Mutations of a nanobody designed against the hydrolase TatD

The target is the hydrolase TatD from Parcubacteria group bacterium CG23_combo_of_CG06-09_8_20_14_all_35_6, and the sequence used may cover one domain of it. The site spans helices and neighboring loops, where charged side chains mix with hydrophobic ones.

Target sequence: MRGVIHCFTGNIEQAREYLDLGLYLGFNGIIFKNIQGINWQEIILKAPLDRILIETDSPYLTPPMAGVARNEPIFVKYVAQEIAKIKKLSYEEVTVQTTKNAQVLFNI

Starting binder, a nanobody (VHH) of 123 residues: QVQLQESGGGLVQPGGSLRLSCAASGDGFSKYTVGWYRQAPGHQRELVAVKLTNGDTSYTESVKGRFTISRDNARKMVYLQMNSLKPEDTAVYYCNAFDTRPGGSSGWGDDYWGQGTQVTVSS

Predicted starting complex, target first:
């Protein structure tokens, strides 16, 4: 059975290891934090889109563009936008594929 | 497998130009996304430029308008034309080829690196 690393917070070597094990990587607002040793741009660029999930599991991880918004759908929007920017894809392409990924992973 | 070999680095004055080359060997080069990264002493390696298989390009903000990535699939070459060079462009530059398409039993595809070429911009 395949699984997911929720709120992935690690470096590119860890990301590669998890993906090689067949796991999905869940990203949330942590991708907007500057963490020593973590290159989010490289990780997101190189991670296959069909193995990415978008999550909103922490109310204190506010994306820079969120302002006062704390709604879960709003956080998902900003994470998807950043992924689209990094991958040079449209927001729609990212949201369609990441939704499909969740359906495949969870049999829904 | 793809093997990558950079060349063209060197010492150049501010405002000068340099063209980096990356020779690829092995099968399937045309199927890979290609890019240039750089690492200055005491800094994390950063993406400089990427060229996707569909031809789209992306650049880090600090090099936009000054650097141009290109490729020649027939000759298996990747290039980085660097114009208006600044001291902050001083770094080891790495050629990278990687595959982000879905496939196989794992989610992470091929990821190949060259050994790097030093670029030094100094008056």
């Amino acid at each position: 059975m395949r699984g997911v690393i929720h709120c992935f917070t690690g470096n590119i070597e860890q990301a590669r290891e998890y993906l090689d094990l067949g796991l999905y990587l869940g990203f949330n607002g942590i991708i907007f934090k500057n963490i020593q040793g973590i290159n989010w741009q490289e990780i997101i660029l190189k991670a296959p889109l069909d193995r990415i999930l978008i999550e909103t599991d922490s109310p204190y991880l506010t994306p820079p563009m969120a302002g006062v918004a704390r709604n879960e759908p709003i956080f998902v929007k900003y994470v998807a936008q950043e992924i689209a920017k990094i991958k040079k894809l449209s927001y729609e392409e990212v949201t369609v594929q990441t939704t499909k990924n969740a359906q495949v992973l969870f049999n829904i | 497998q793809v093997q990558l070999q950079e060349s063209g680095g060197g010492l150049v004055q501010p405002g000068g130009s340099l063209r980096l080359s990356c020779a690829a060997s092995g099968d399937g080069f045309s199927k890979y996304t290609v890019g240039w990264y750089r690492q200055a002493p005491g800094h994390q390696r950063e993406l400089v430029a990427v060229k996707l298989t569909n031809g789209d390009t992306s650049y880090t903000e600090s090099v936009k308008g000054r650097f141009t990535i290109s490729r020649d699939n027939a000759r298996k070459m990747v290039y980085l034309q660097m114009n208006s060079l600044k001291p902050e462009d001083t770094a080891v530059y790495y050629c990278n080829a990687f595959d982000t398409r879905p496939g196989g039993s794992s989610g992470w595809g091929d990821d190949y690196w060259g050994q790097g070429t030093q670029v030094t911009v100094s008056s």

Numbering is sequential along each chain and follows no antibody scheme. Every structure and effect described here comes from computational prediction, and none is measured.

In the starting design, the binder's CDR3 loop surrounds target K46 with N96, F98, T100, W108 and D111. Framework residues Y37 and R45 meet target E42, and S58 in CDR2 touches target K88. Each candidate is built on and compared with the baseline, the best design so far.

The first candidate mutates N to D at position 96 and F to V at position 98. Binder N96 hydrogen-bonds to target K46, and F98 rests against target L45 and K46. Our calculations indicate that the pair disfavors complex formation. No reliable pose emerges. Losing the aromatic ring may cost more than an acid near the lysine can return, but the two effects are not separated.

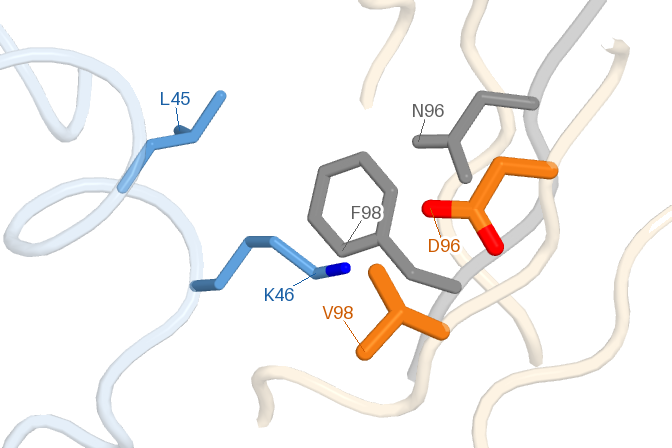
N to D at position 96 and F to V at position 98 beside target L45 and K46, with old side chains gray, new ones orange and target residues blue. Only one of the repeated predictions is pictured each time, with dashes for its possible hydrogen bonds; the text counts only contacts that most of the models share.

The next mutation is T to P at position 100, where the threonine touches target K46. For predicted binding, it is inconsequential, and it is not kept. The proline has no consistent target contact, binder F98 loses target L45, and binder D111 sits near the like charge of target E42. These contacts do not explain why the change is tolerated.

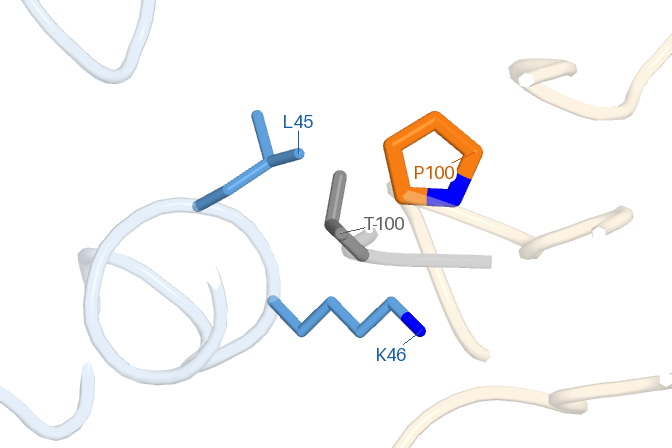
T to P at position 100, with target L45 and K46.

Consider W to D at position 108, where the tryptophan spreads across target I12, A15, R16, L19 and K46. Predicted affinity is lowered relative to the baseline, and the binder's placement becomes uncertain. A short, charged side chain probably cannot cover this partly hydrophobic patch, even with basic residues nearby.

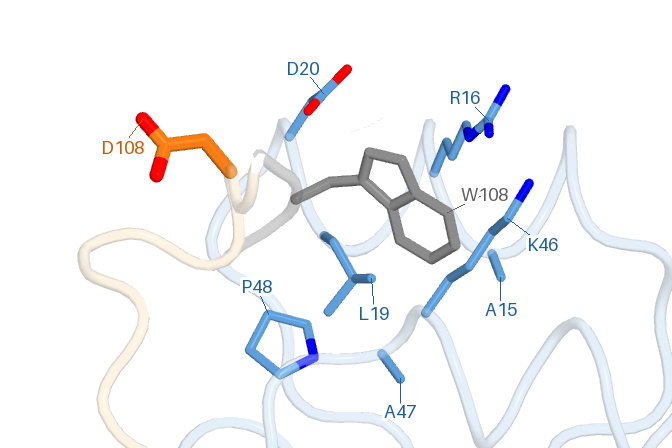
W to D at position 108, with target residues including A15, R16, L19 and K46.

Another candidate combines S to M at position 58 with S to Q at position 106. Binder S58 lies against target K88, while S106 in CDR3 grazes target L19 and D20. This binder is a weaker predicted hit than the baseline. Its pose is unresolved, so crowding by either longer side chain is only a possible cause.

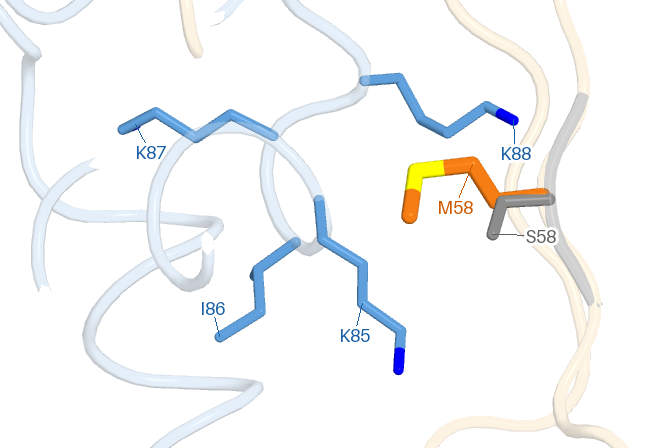
S to M at position 58, laid onto the baseline pose, with target K85, I86, K87 and K88.

N to E at position 96 and S to Y at position 106 replace the hydrogen-bond partner of target K46 and the serine near target L19 and D20. Computed affinity decreases, and no dependable complex is obtained. Both acids tried at position 96 occur in weaker candidates, which suggests that a neutral amide fits better, although each comes with a second mutation.

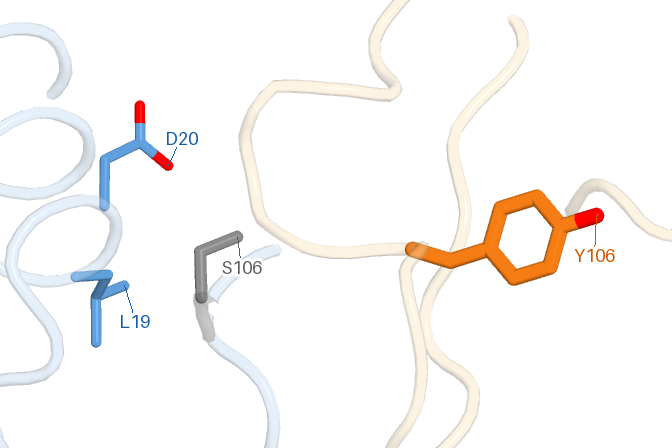
S to Y at position 106, laid onto the baseline pose, with target L19 and D20.

F to V at position 98 is next paired with G to N at position 107. The phenylalanine contacts target L45 and K46, and the CDR3 glycine skims target L19 and P48. With both in place, the binder is predicted to underperform the baseline and has no well-defined position. Lost hydrophobic contact, reduced loop flexibility or both could be responsible.

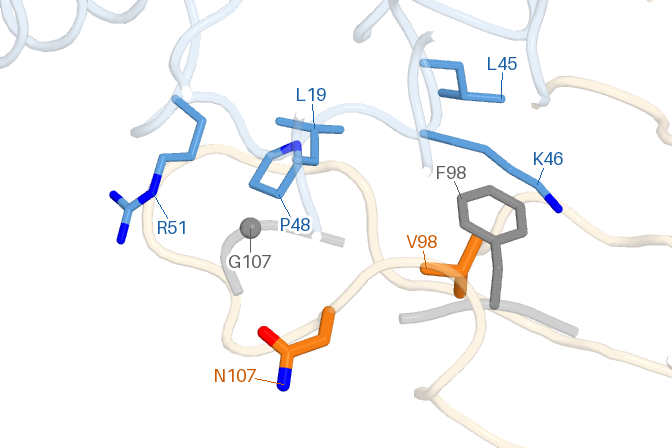
F to V at position 98 and G to N at position 107, with target L19, L45, K46, P48 and R51.

The following candidate mutates S to A at position 58, against target K88, and G to A at position 107, near target L19 and P48. Our calculations indicate that this disfavors complex formation. The geometry is too uncertain to show why, though one of the loops may depend on the serine's hydroxyl or the glycine's backbone freedom.

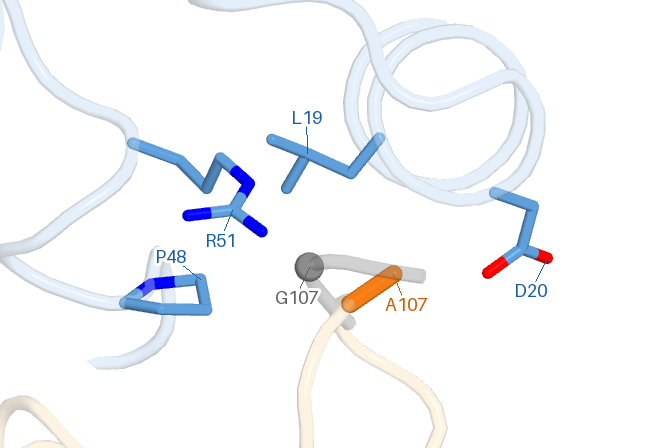
G to A at position 107, with target L19, D20, P48 and R51.

F to Q at position 98 changes only the ring that lies on target L45 and K46. For predicted binding, it is harmful, and it leaves no trustworthy pose. This isolates the value of binder F98. A leucine and the hydrocarbon stem of a lysine probably suit an aromatic ring better than a polar amide.

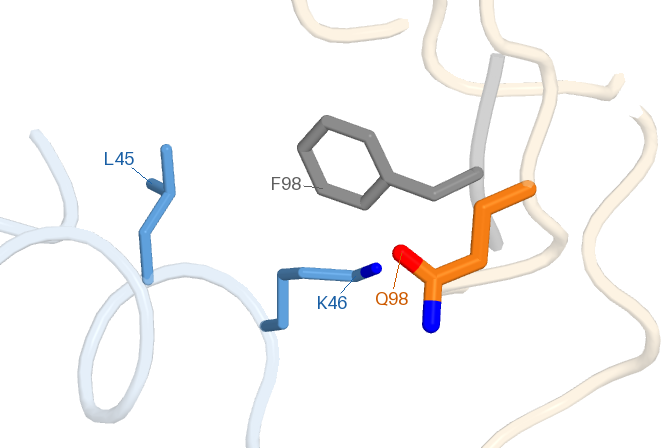
F to Q at position 98, with target L45 and K46.

Consider T to N at position 33 in CDR1 together with D to T at position 99 in CDR3. Neither original residue consistently touches the target. Predicted affinity is raised, and this candidate becomes the baseline. The new residues also lack steady contacts, but binder D56 now meets target K88 and binder G103 gains a backbone hydrogen bond to target D50. Binder D111 also lies near the like-charged target E42. The benefit is probably indirect, through loop shape, and cannot be assigned to either mutation.

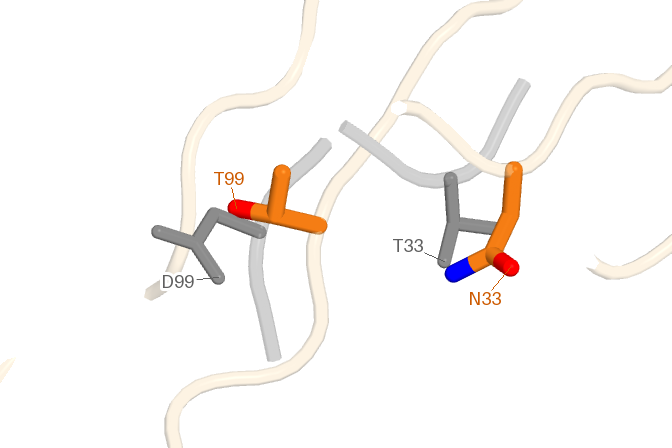
T to N at position 33 and D to T at position 99, with no target residue close enough to draw.

N to T at position 54 alters a CDR2 residue with no regular target contact. The binder is a stronger predicted hit and replaces the baseline. The threonine has no regular contact either, so the interface offers no explanation for the gain.

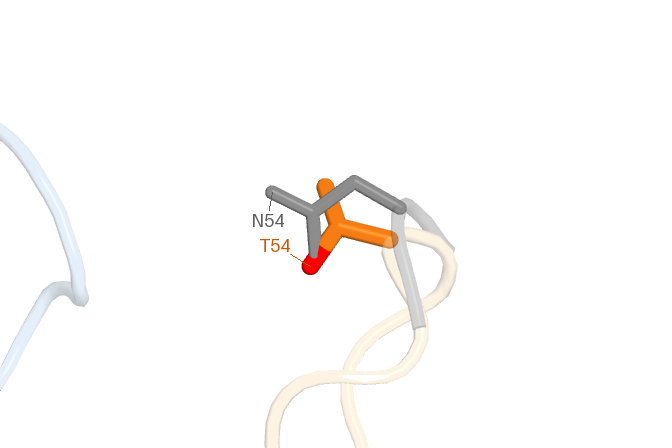
N to T at position 54, with no target residue close enough to draw.

The next candidate carries F to G at position 98 and W to Y at position 108. Binder F98 covers target L45 and K46, and W108 now spans target I12, A15, R16, L19, K46 and A47. Computed affinity decreases sharply, and the binder cannot be placed reliably. Removing the phenylalanine is a likely cause, given the glutamine result, but the tyrosine may contribute.

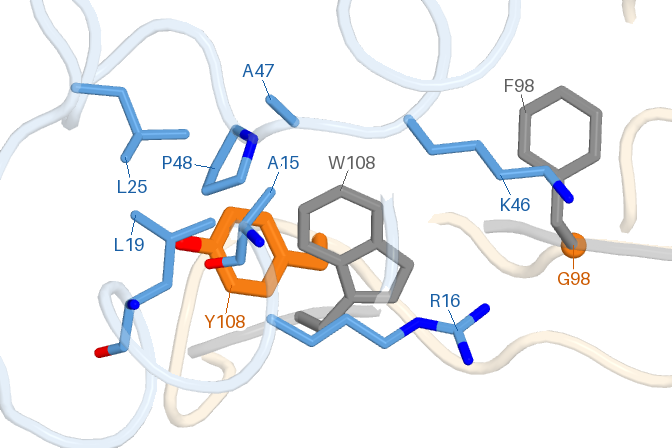
F to G at position 98 and W to Y at position 108, laid onto the baseline pose, with target residues including R16, L19 and K46.

F to L at position 98 is combined with G to D at position 104. The ring contacts target L45 and K46, and this CDR3 glycine makes a backbone hydrogen bond to target D50. With these mutations, the binder is expected to underperform the baseline by a wide margin. No clear pose results. Leucine may be a poor substitute for a flat ring, and the new aspartate may repel target D50.

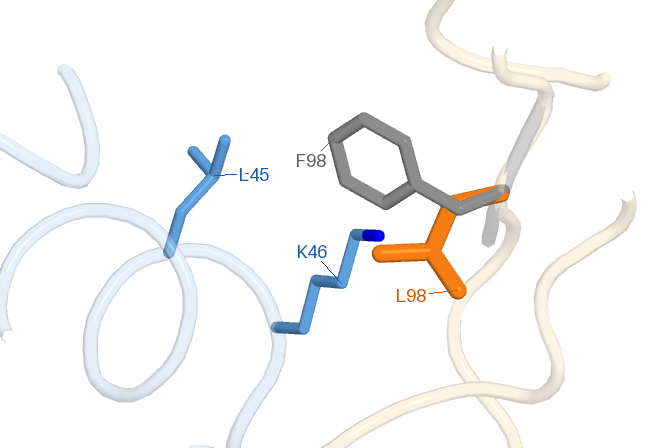
F to L at position 98, laid onto the baseline pose, with target L45 and K46.

G to A at position 103 comes with W to H at position 108. The glycine brushes target D50, and the tryptophan covers the broad patch around target R16, L19 and K46. Our calculations indicate that the pair strongly favors complex formation, and both mutations enter the baseline. Binder A103 has no consistent contact, and H108 touches only target R16. However, binder S106 and the backbone of G107 now hydrogen-bond to target D20, and binder P102 settles against target P48. Binder G104 loses its bond to target D50, and binder W113 leaves target E42. The smaller ring plausibly lets CDR3 reseat itself, trading broad coverage for specific hydrogen bonds, though the alanine may share the credit.

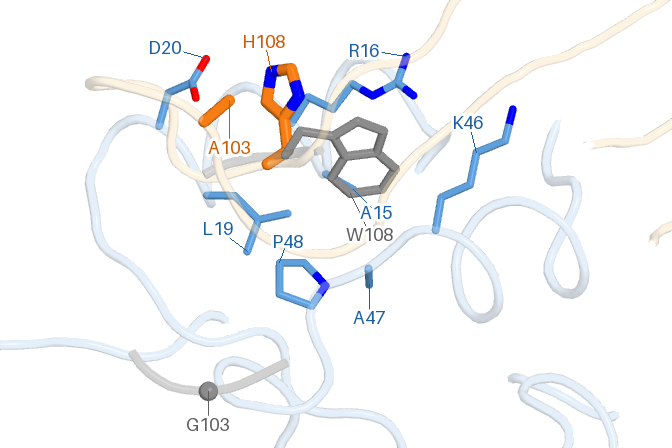
G to A at position 103 and W to H at position 108, with target residues including R16, L19, D20 and P48.

T to I at position 99 replaces a residue in marginal contact with target K46. For predicted binding, it is harmful. The isoleucine makes no steady contact. Binder H108 gains a backbone hydrogen bond to target D20, but S106 and G107 lose theirs, and binder P102 leaves target P48. Position 99 thus appears to influence how the rest of the loop sits.

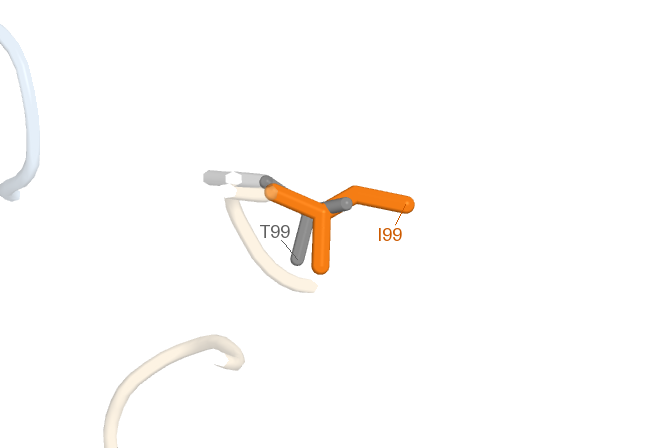
T to I at position 99, with no target residue close enough to draw.

Consider S to R at position 58 with G to A at position 107. The serine now only grazes target K88, while the glycine's backbone bonds to target D20. Predicted affinity is greatly lowered, and the pose is undetermined. Arginine may be repelled by the target lysine, and alanine may distort the turn facing target D20.

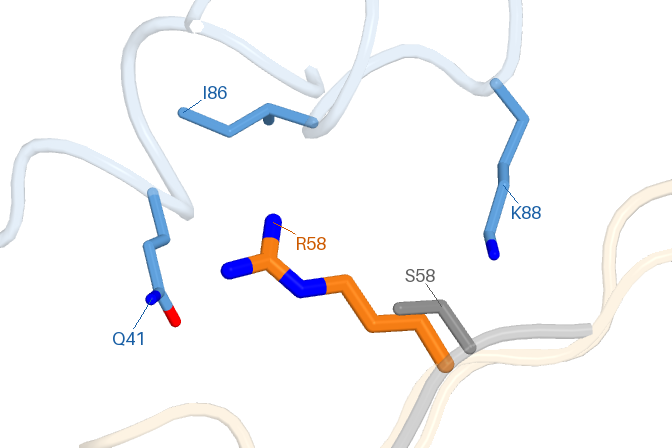
S to R at position 58, with target Q41, I86 and K88.

T to R at position 100 changes the threonine resting on target K46. This binder is a much weaker predicted hit than the baseline. The arginine keeps that contact and hydrogen-bonds to the backbone of target L45, while binder Q44 gains a bond to the backbone of target I38. However, the arginine also approaches target K87. Since uncharged proline is tolerated here in the starting design, repulsion between positive charges likely outweighs the added bonds.

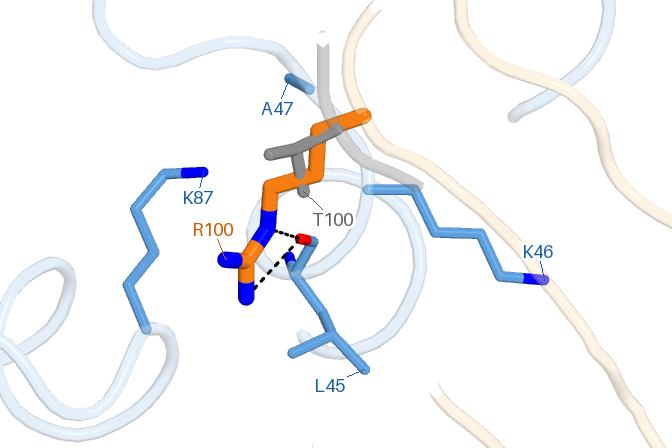
T to R at position 100, with target L45, K46, A47 and K87.

T to D at position 99 and H to W at position 108 restore two starting residues. The threonine skims target K46, and the histidine lies against target R16. Computed affinity decreases greatly. The aspartate has no steady contact, while the tryptophan regains its broad patch and adds a backbone hydrogen bond to target D20. Yet binder S106 and G107 lose target D20, and binder P102 loses target P48. Binder A103 is still present, so it seems unable to hold that arrangement without T99, H108 or both.

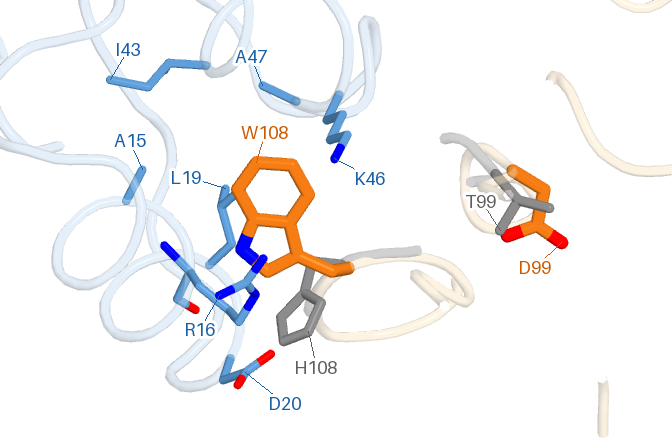
T to D at position 99 and H to W at position 108, with target residues including R16, L19, D20 and K46.

Another candidate joins T to Y at position 57 in CDR2 with D to E at position 111. The threonine lightly touches target K88. The aspartate lies against target R16 and K46, forms salt bridges with both, and sits near target E42. With this pair in place, the binder is predicted to fall far short of the baseline. The tyrosine's contact remains marginal, and the glutamate keeps both bridges and the nearby like charge but loses the close fit against target R16. Its extra length may be the problem, although the bulky tyrosine cannot be excluded.

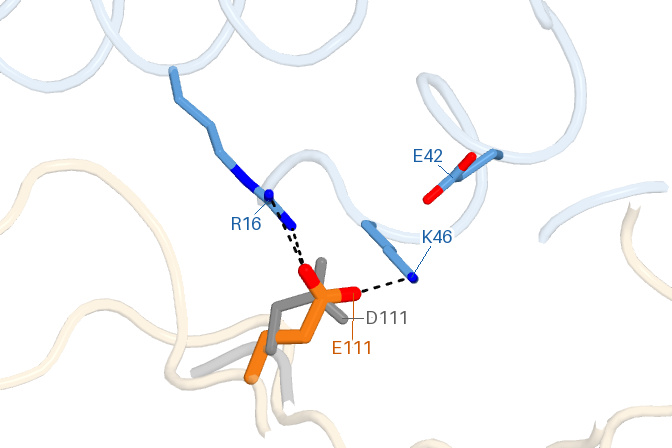
D to E at position 111, with target R16, E42 and K46.

G to S at position 107 adds a side chain to the residue whose backbone bonds to target D20. Our calculations indicate that this disfavors complex formation. The serine touches target L19 and hydrogen-bonds to its backbone, but binder positions 106 and 107 both lose their bonds to target D20. Glycine probably permits a turn that other residues disturb, consistent with the weaker candidates carrying alanine or asparagine here.

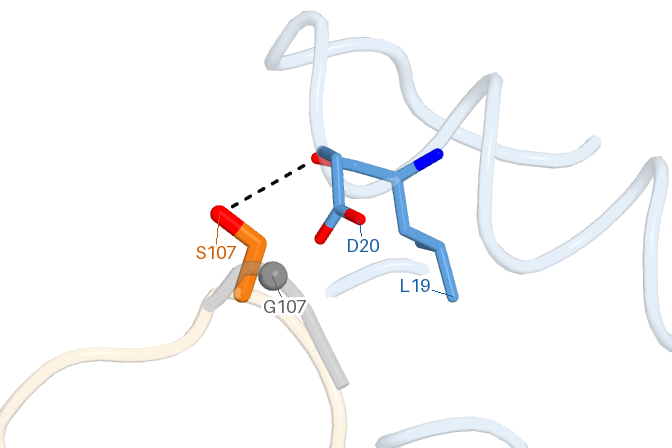
G to S at position 107, with target L19 and D20.

The best design overall carries T to N at position 33, N to T at position 54, D to T at position 99, G to A at position 103 and W to H at position 108. Its predicted binding is far better than that of the starting design, and its interface is modelled with confidence.

Final sequence: QVQLQESGGGLVQPGGSLRLSCAASGDGFSKYNVGWYRQAPGHQRELVAVKLTTGDTSYTESVKGRFTISRDNARKMVYLQMNSLKPEDTAVYYCNAFTTRPAGSSGHGDDYWGQGTQVTVSS

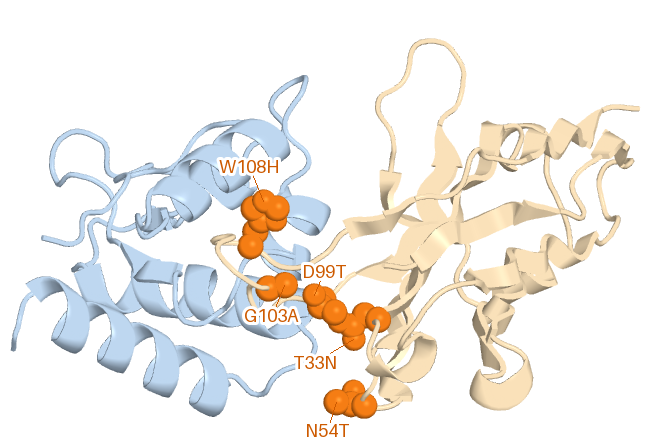
The whole final complex, with the target pale blue, the binder pale orange and side chains that differ from the start as orange spheres.

The predictions favor a binder that surrounds target K46, using a neutral hydrogen-bonding amide at position 96, an aromatic ring at 98 that also covers target L45, a compact uncharged residue at 100, and a short acid at 111 that also bridges to target R16. Among these, the case for F98 is strongest. At the edges, binder Y37 and R45 engage target E42, R45 also hydrogen-bonds to target N39, and binder L52 and D56 meet target K88, although no candidate tests those four binder positions.

The predictions also favor a CDR3 shape that presents S106 and G107 to target D20 and P102 to target P48. That shape accompanies threonine at 99 and histidine at 108, the latter resting on target R16. The changes to avoid are replacing F98 or G107 and introducing isoleucine at 99, arginine at 100 or aspartate at 108. Paired mutations also argue, less firmly, against acids at 96, larger residues at 106, glutamate at 111 and replacing S58. On this target, added contacts do not improve predicted binding when they come with a displaced loop or a positive charge beside target K87.